# Fitting a helical minibinder to an EndoU nuclease domain

The target is an EndoU nuclease domain-containing protein from Bacillota bacteria, and the sequence used here may be just one domain of it. The binding site combines strands with neighbouring loops, offering hydrophobic side chains, charged groups and exposed backbone.

Target sequence: MEKKILEGQRKSPTKNEVIGGHSSSINNNNSNFSVEELSINPDSTKNVKFIKDLQDGNISKIKKSTVFPDSWNDSKIIDSIKNVGESPAISVRQRDGATWHRQIIDGVEIDVIKIGDNVISGYPTGKVNAPKPSGF

The 70-residue starting minibinder: TIISLLKLFVRKFMKKNPDAKYMTTKEIKDVLKGMTHNALKNEGLNTDDAYVNELTDIAYGFAQEAIRQQ

Computed backbone of the complex, before any changes:
């Protein structure tokens, strides 16, 4: 969970597509990534394209992502996601019972998706009052 | 853009090959050709050999500039 949210991971073992990847460590000083910054949002989150190293030696497909502000380290990111996940659910996705949670932490709007007590997704929206995630 | 894609993987090439300035032109182009083909395939783009070679030559120019700036 934390590695998927922070660094991203392979969507499936036979594909080079990446899911997740929202850490501020996704930058060109990190040897596992190559990054193009597309824009900086008013909340200091960034919209990026990146490729990353995969464990089989392949490079990934390009992933577009919104990453947390540079001032946020991984501990702050994970703690903030956990705190948002402790708030009351806004909505429940019918097909799998997942819950959607949203809060603003230090100026950053954060979405958290849970199944039961397990956080399965956490990311900055890069917006204010972003559209609801699909299925909610 | 295609140029954005080339620059992304050339940056990866430079990180994986810190001694690139000591590599021959053929060694660099062979590695870049493999990366170009893989990147195009990943994106569902044309992988015709003539096109791959054309883009590899452009990527090589980026790599040489990056080597100069070390």
């Amino acid at each position: 969970m934390e590695k998927k949210i922070l660094e991203g991971q392979r969507k499936s073992p036979t594909k080079n597509e990446v899911i997740g990847g929202h850490s501020s460590s996704i930058n060109n000083n990190n040897s596992n990534f190559s990054v193009e910054e597309l824009s900086i949002n008013p909340d200091s989150t960034k919209n990026v394209k990146f490729i990353k190293d995969l464990q089989d030696g392949n490079i990934s497909k390009i992933k577009k992502s919104t990453v947390f502000p540079d001032s946020w380290n991984d501990s702050k990111i994970i703690d903030s996601i956990k705190n948002v996940g402790e708030s009351p659910a806004i909505s429940v996705r019918q097909r799998d019972g997942a819950t959607w949670h949203r809060q603003i932490i230090d100026g950053v709007e954060i979405d958290v998706i849970k199944i039961g007590d397990n956080v399965i997704s956490g990311y900055p929206t890069g917006k204010v009052n972003a559209p609801k995630p699909s299925g909610f | 853009t295609i140029i954005s894609l080339l620059k992304l993987f050339v940056r990866k090439f430079m990180k994986k090959n810190p001694d690139a300035k000591y590599m021959t032109t053929k060694e660099i182009k062979d590695v870049l050709k493999g990366m170009t083909h893989n990147a195009l395939k990943n994106e569902g783009l044309n992988t015709d050999d003539a096109y791959v070679n054309e883009l590899t030559d452009i990527a090589y120019g980026f790599a040489q500039e990056a080597i100069r700036q070390q």

Helix 1 of the binder lies against the target strand running from F33 to E36, while helix 2 meets the target loop around I59 and I62. Every structure and outcome below reflects a computational prediction, not a laboratory measurement. Each variant is made from, and compared with, the parent sequence, meaning the best design so far.

## Around target I62

Assume E43D is introduced in helix 2. Is binding predicted to drop?

Result: Yes, it is predicted to drop sharply. Binder E43 rests against target I62 and hydrogen bonds to its backbone, whereas the variant cannot be placed reliably on the target. Aspartate keeps the charge but is one carbon shorter, which suggests that reach matters here.

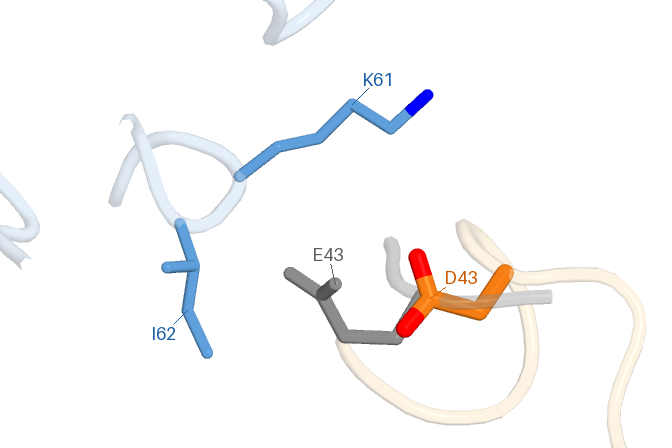
E43D is overlaid on the parent's pose beside target K61 and I62, with the old side chain gray, the new one orange and target residues blue. These views use one predicted model apiece and draw its polar contacts as dashes; only those that persist from model to model count as bonds in the text.

If L8D, in helix 1, were the only difference from the parent sequence, would predicted binding remain the same?

Result: No, it would be expected to decrease greatly. Binder L8 nestles among target S34, V35, E36 and I62, and with aspartate no dependable binding arrangement emerges. Burying a charge in place of leucine, close to the target's acidic E36, is probably costly.

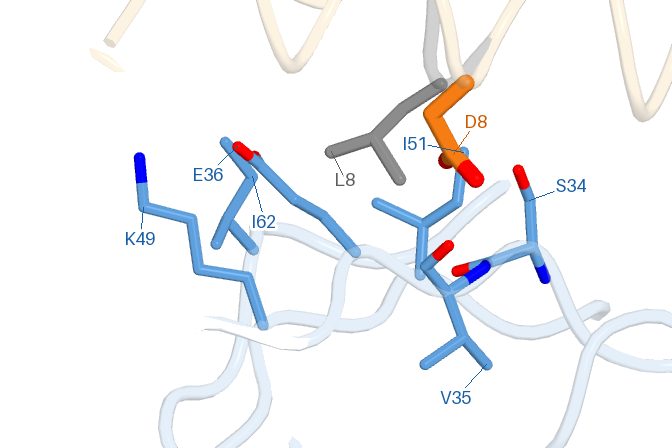
L8D is overlaid on the parent's pose among target S34, V35, E36, K49, I51 and I62.

## Along helix 1

A colleague thinks the R11L variant binds more poorly than the parent sequence. Does the prediction agree?

Result: No, predicted binding is comparable. Binder R11 lies against target N28 and hydrogen bonds to S34 and the V35 backbone, while leucine only grazes them. Other contacts shift too: binder L8 gains target I51, and binder K12 trades target S31 and S34 for I59. These changes may balance out, and the parent keeps arginine.

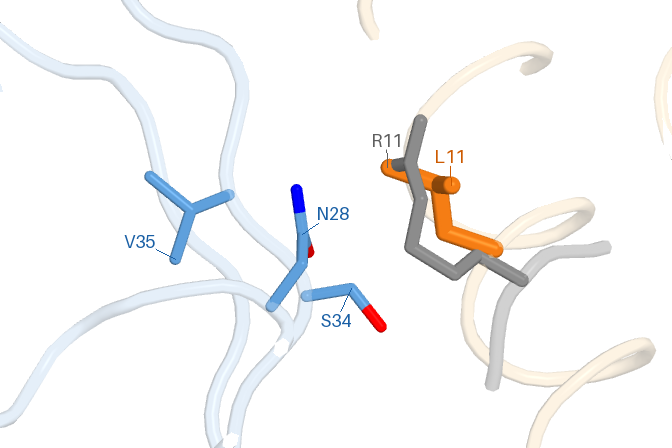
R11L is shown with target N28, S34 and V35.

Is the K7L variant expected to be worse at binding than the parent sequence?

Result: No, it is predicted to be better, and K7L is carried forward. Neither lysine nor leucine touches the target consistently here, so contacts do not explain the gain. Leucine favors helices and might steady the binder's own fold.

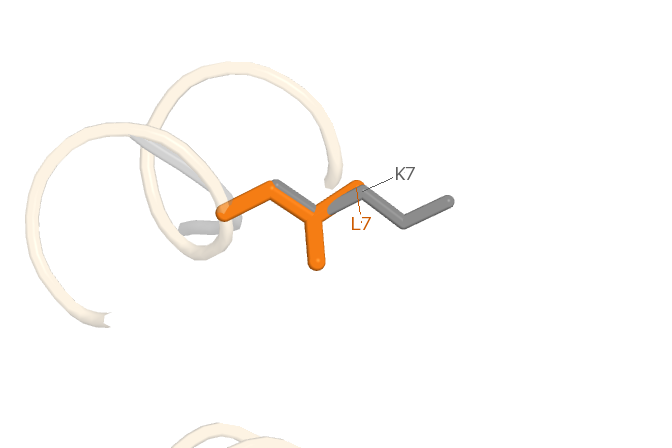
K7L is shown with no target residue close enough to draw.

Would you rate L5V as positive, negative or null for predicted affinity?

Result: Null, most likely, so L5 stays. Both side chains lean on target I62. Elsewhere, binder F9 picks up target I51 and I59, while binder N42 loses its packing against target N16. A smaller hydrophobic residue seems sufficient at position 5.

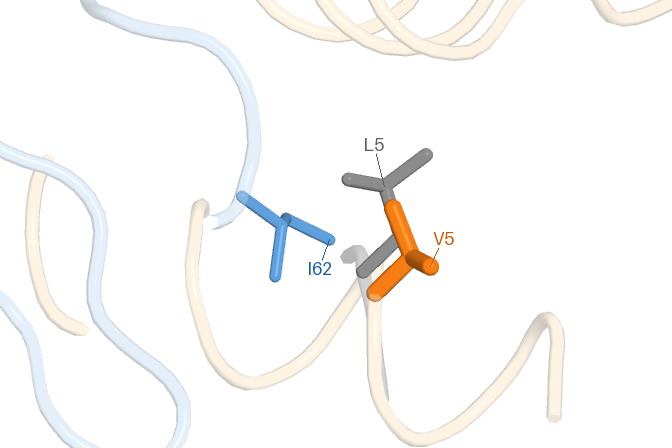
L5V is shown beside target I62.

## Helix 2 and the target loops

What is the predicted binding consequence of E43Y?

Result: Decline, and a large one. The parent's glutamate hydrogen bonds to the backbone of target I62, but the tyrosine variant has no trustworthy placement. Tyrosine has ample length, so the position probably also depends on glutamate's charge or its slender, flexible shape.

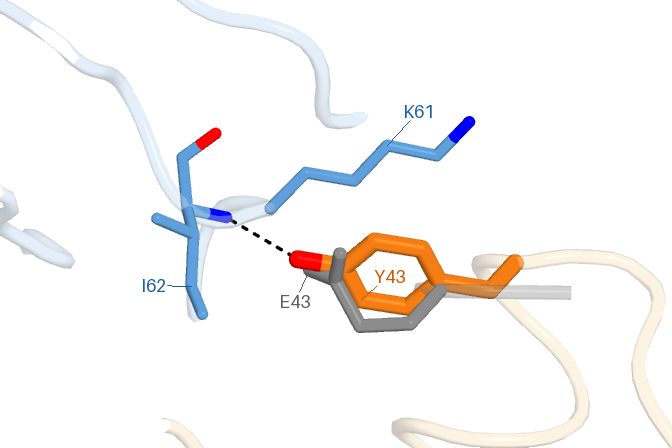
E43Y is shown with target K61 and I62.

Suppose we introduce N42T. Is binding predicted to fall?

Result: Yes, it is predicted to fall steeply. Binder N42 sits against target N16 and K61, hydrogen bonding to N16 and to the backbone of I59 and S60. With threonine, the model of the complex becomes uncertain. A short, branched side chain with a hydroxyl presumably cannot span the partners that asparagine's amide connects.

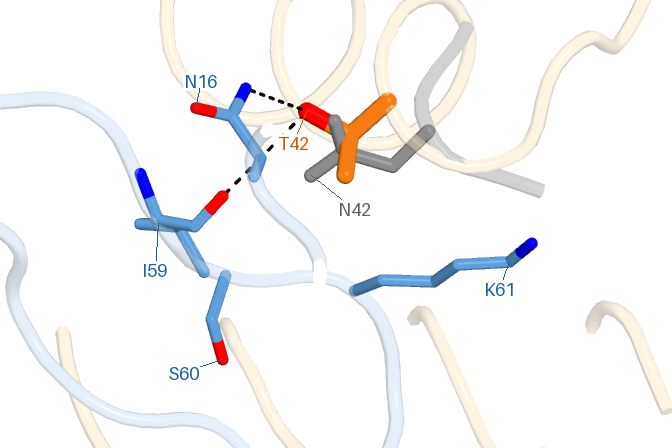
N42T is shown with target N16, I59, S60 and K61.

With N38V as the only mutation, would modelled binding stay the same?

Result: Yes, it is predicted to stay about level, and N38 is retained. In this parent, binder N38 merely brushes target N16, N58 and I59, and valine brushes only I59. There appears to be little to lose in the exchange.

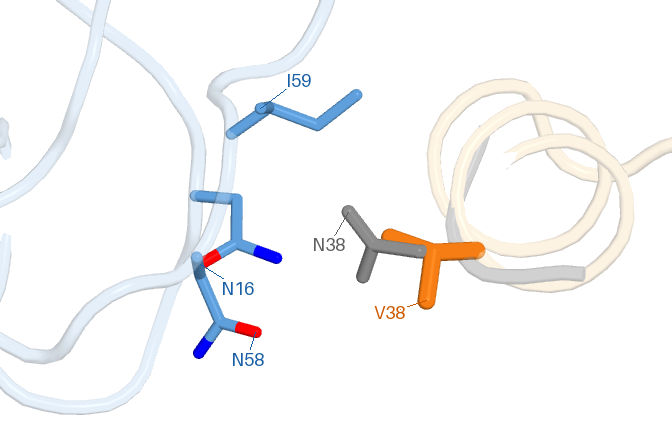
N38V is shown near target N16, N58 and I59.

## Across the site, from target N28 to I62

My colleague suspects that K16R, in helix 1, weakens binding. Is that what you would predict?

Result: No, the variant is predicted to bind far more strongly, and it becomes the parent sequence. Binder K16 pairs with target D53 in the starting design, but after K7L it only skims D53 and G57. Arginine forms a salt bridge with target D53, hydrogen bonds to the G57 backbone and rests on I59, which binder K12 now touches too. Since the charge is unchanged, the benefit probably comes from arginine's longer reach and broad hydrogen-bonding group.

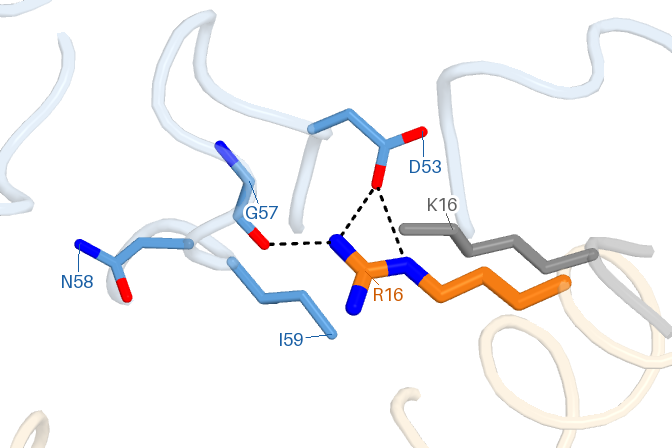
K16R is shown with target D53, G57, N58 and I59.

Is the R11T variant predicted to bind worse than this new parent?

Result: Yes, much worse. Binder R11 lies against target N28 and S34 and hydrogen bonds to the V35 backbone, but threonine keeps only the S34 contact. Leucine is tolerated here in the starting design, so the missing hydrogen bond is unlikely to be the whole explanation. Threonine is shorter and branches next to the backbone, which may suit the helix poorly.

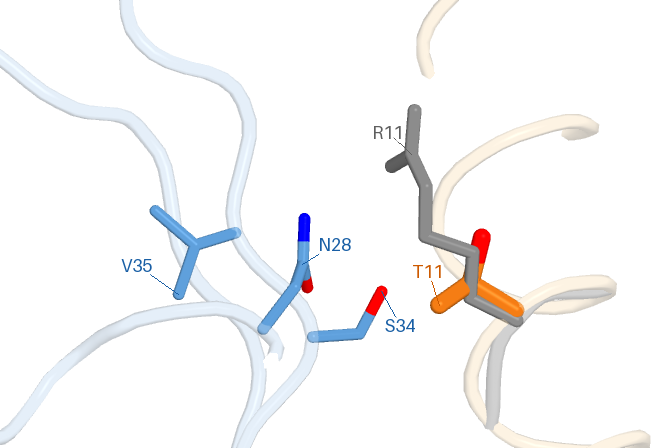
R11T is shown beside target N28, S34 and V35.

Back in helix 2, is E43V positive, negative or null for predicted affinity?

Result: Negative, most likely, and strongly so. The variant finds no convincing position on the target. Valine's side chain cannot reproduce glutamate's hydrogen bond to the backbone of target I62, and hydrophobicity next to that isoleucine is apparently no substitute.

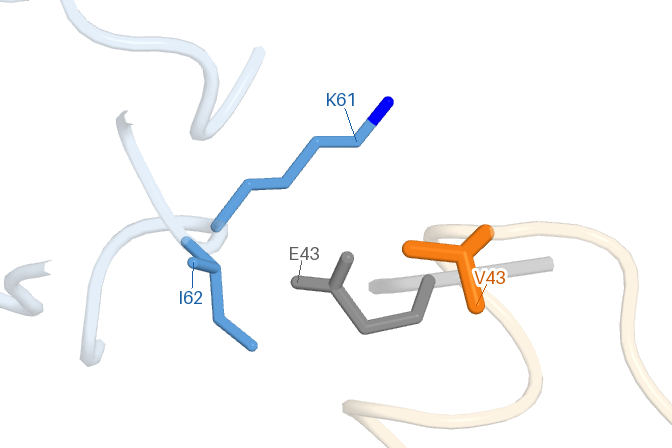
E43V is shown near target K61 and I62.

What verdict describes the expected effect of R11W on binding?

Result: Decline, by a wide margin. Tryptophan still meets target N28 and S34, and it exchanges the hydrogen bond to the V35 backbone for one to N28. Binder L8 even gains contact with target E36, so the contacts alone do not explain the drop. Perhaps this position accommodates flexible arginine or leucine more easily than a rigid, bulky ring.

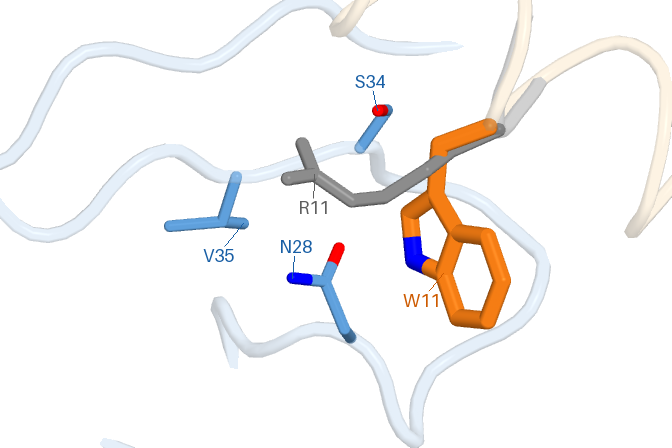
R11W is shown with target N28, S34 and V35.

Assume K12M is introduced in helix 1. Is binding predicted to drop?

Result: No, it is predicted to rise, and K12M joins the parent sequence. Binder K12 forms a salt bridge with target D53, hydrogen bonds to the S31 backbone and touches S34, I51 and I59. Methionine gives up those polar bonds and settles against target F33, S34, I51 and D53. With binder R16 already pairing with D53, a flexible nonpolar chain may fill this space more cheaply than another charge.

The neighbours also adjust. Binder R16 leaves target I59 and gains a hydrogen bond to the N58 backbone, while binder N38 now hydrogen bonds to target N58 and the I59 backbone.

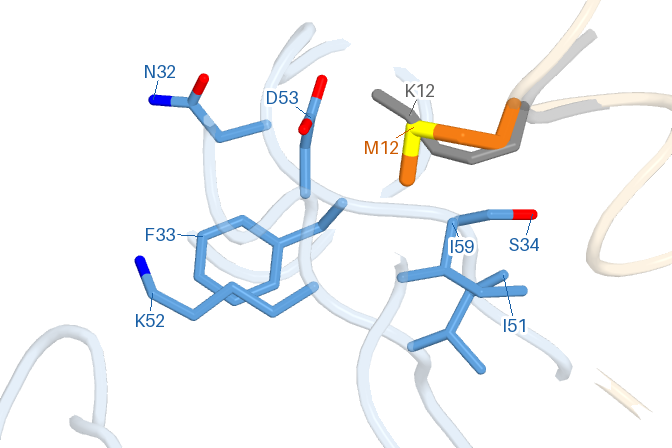
K12M is shown among target N32, F33, S34, I51, K52, D53 and I59.

## The rim and centre of the interface

If T1D, in the binder's N-terminal loop, were the only difference, would predicted binding remain the same?

Result: Yes, it would remain about the same, so T1 stays. Either residue makes only glancing contact with target K49. Aspartate could in principle pair with that lysine, but no salt bridge appears, possibly because the chain end is mobile and exposed to water.

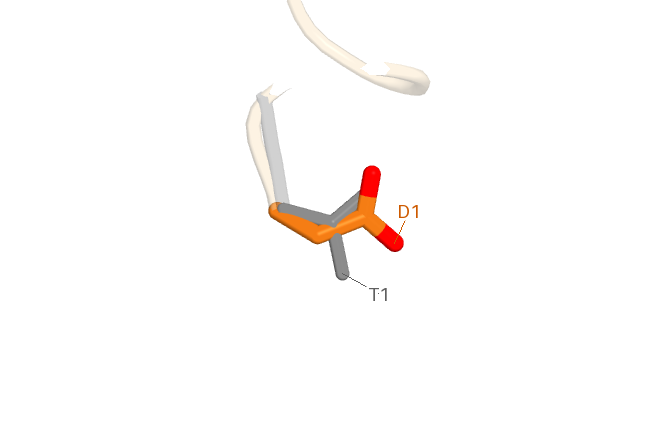
T1D is shown with no target residue near enough to draw.

Is it true, as my colleague expects, that the N38L variant binds more poorly than the parent sequence?

Result: No, computed binding is comparable, and the parent is unchanged. Binder N38's hydrogen bonds to target N58 and I59 give way to leucine packing against the same residues. Together with N38V, this suggests a tolerant position whose hydrogen bonds are replaceable.

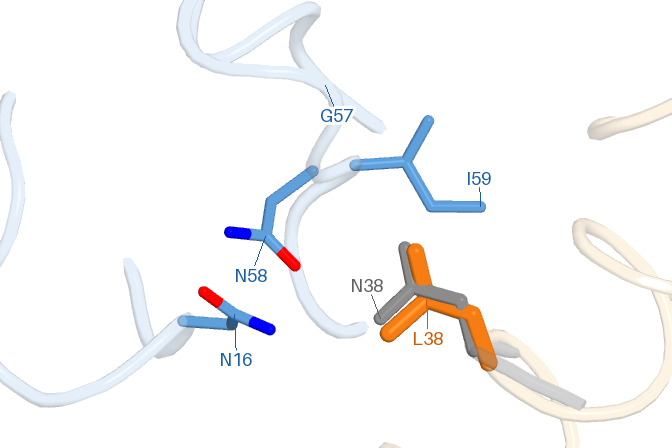
N38L is shown with target N16, G57, N58 and I59.

Is the L8V variant worse at binding the target than the parent sequence?

Result: Yes, it is predicted to be far worse. Valine preserves the backbone hydrogen bond to target S34 and still touches S34 and I51, but it loses leucine's contacts with target V35 and I62. Being hydrophobic seems insufficient here without the length to span both parts of the site.

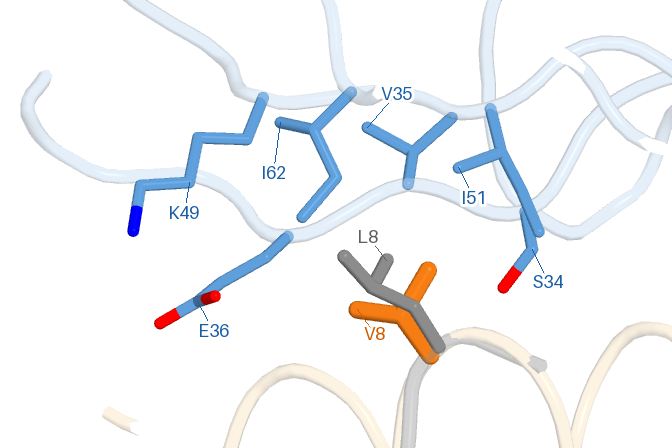
L8V is shown among target S34, V35, E36, K49, I51 and I62.

## The whole interface

The best design is K7L/K12M/K16R. It is predicted to bind far better than the starting design, and its interface is modelled with confidence.

Final sequence: TIISLLLLFVRMFMKRNPDAKYMTTKEIKDVLKGMTHNALKNEGLNTDDAYVNELTDIAYGFAQEAIRQQ

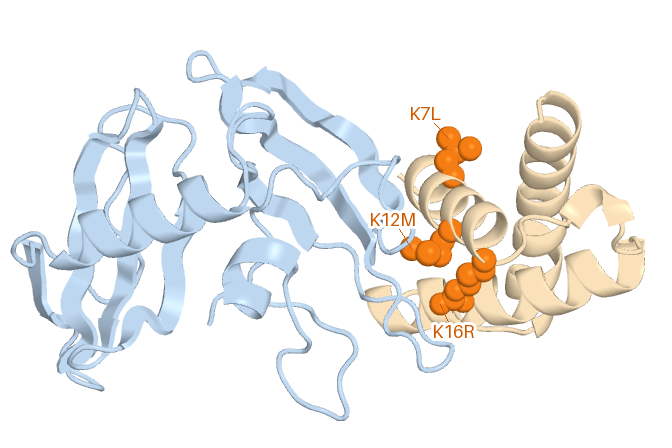
The final complex is shown with the target pale blue, the binder pale orange and the K7L/K12M/K16R side chains as orange spheres.

What, then, does this target want from a binder? On helix 1, the predictions favor leucine at position 8 to span target V35, I51 and I62, methionine at 12 against target F33 and I51, and arginine at 16 to engage target D53 and the nearby loop backbone. They also prefer leucine to lysine at 7, away from direct contact. On helix 2, they favor asparagine at 42 and glutamate at 43, whose polar groups meet the target backbone at I59, S60 and I62. Binder S4 and K15 also supply hydrogen bonds, though no variant tests their importance.

The predictions leave some freedom at binder positions 1, 5 and 38, and position 11 accepts leucine as well as arginine, at least in the starting design. They argue against aspartate or valine at 8, threonine or tryptophan at 11, threonine at 42, and aspartate, tyrosine or valine at 43. At positions 8 and 43 especially, they favor preserving a side chain's reach as well as its chemistry.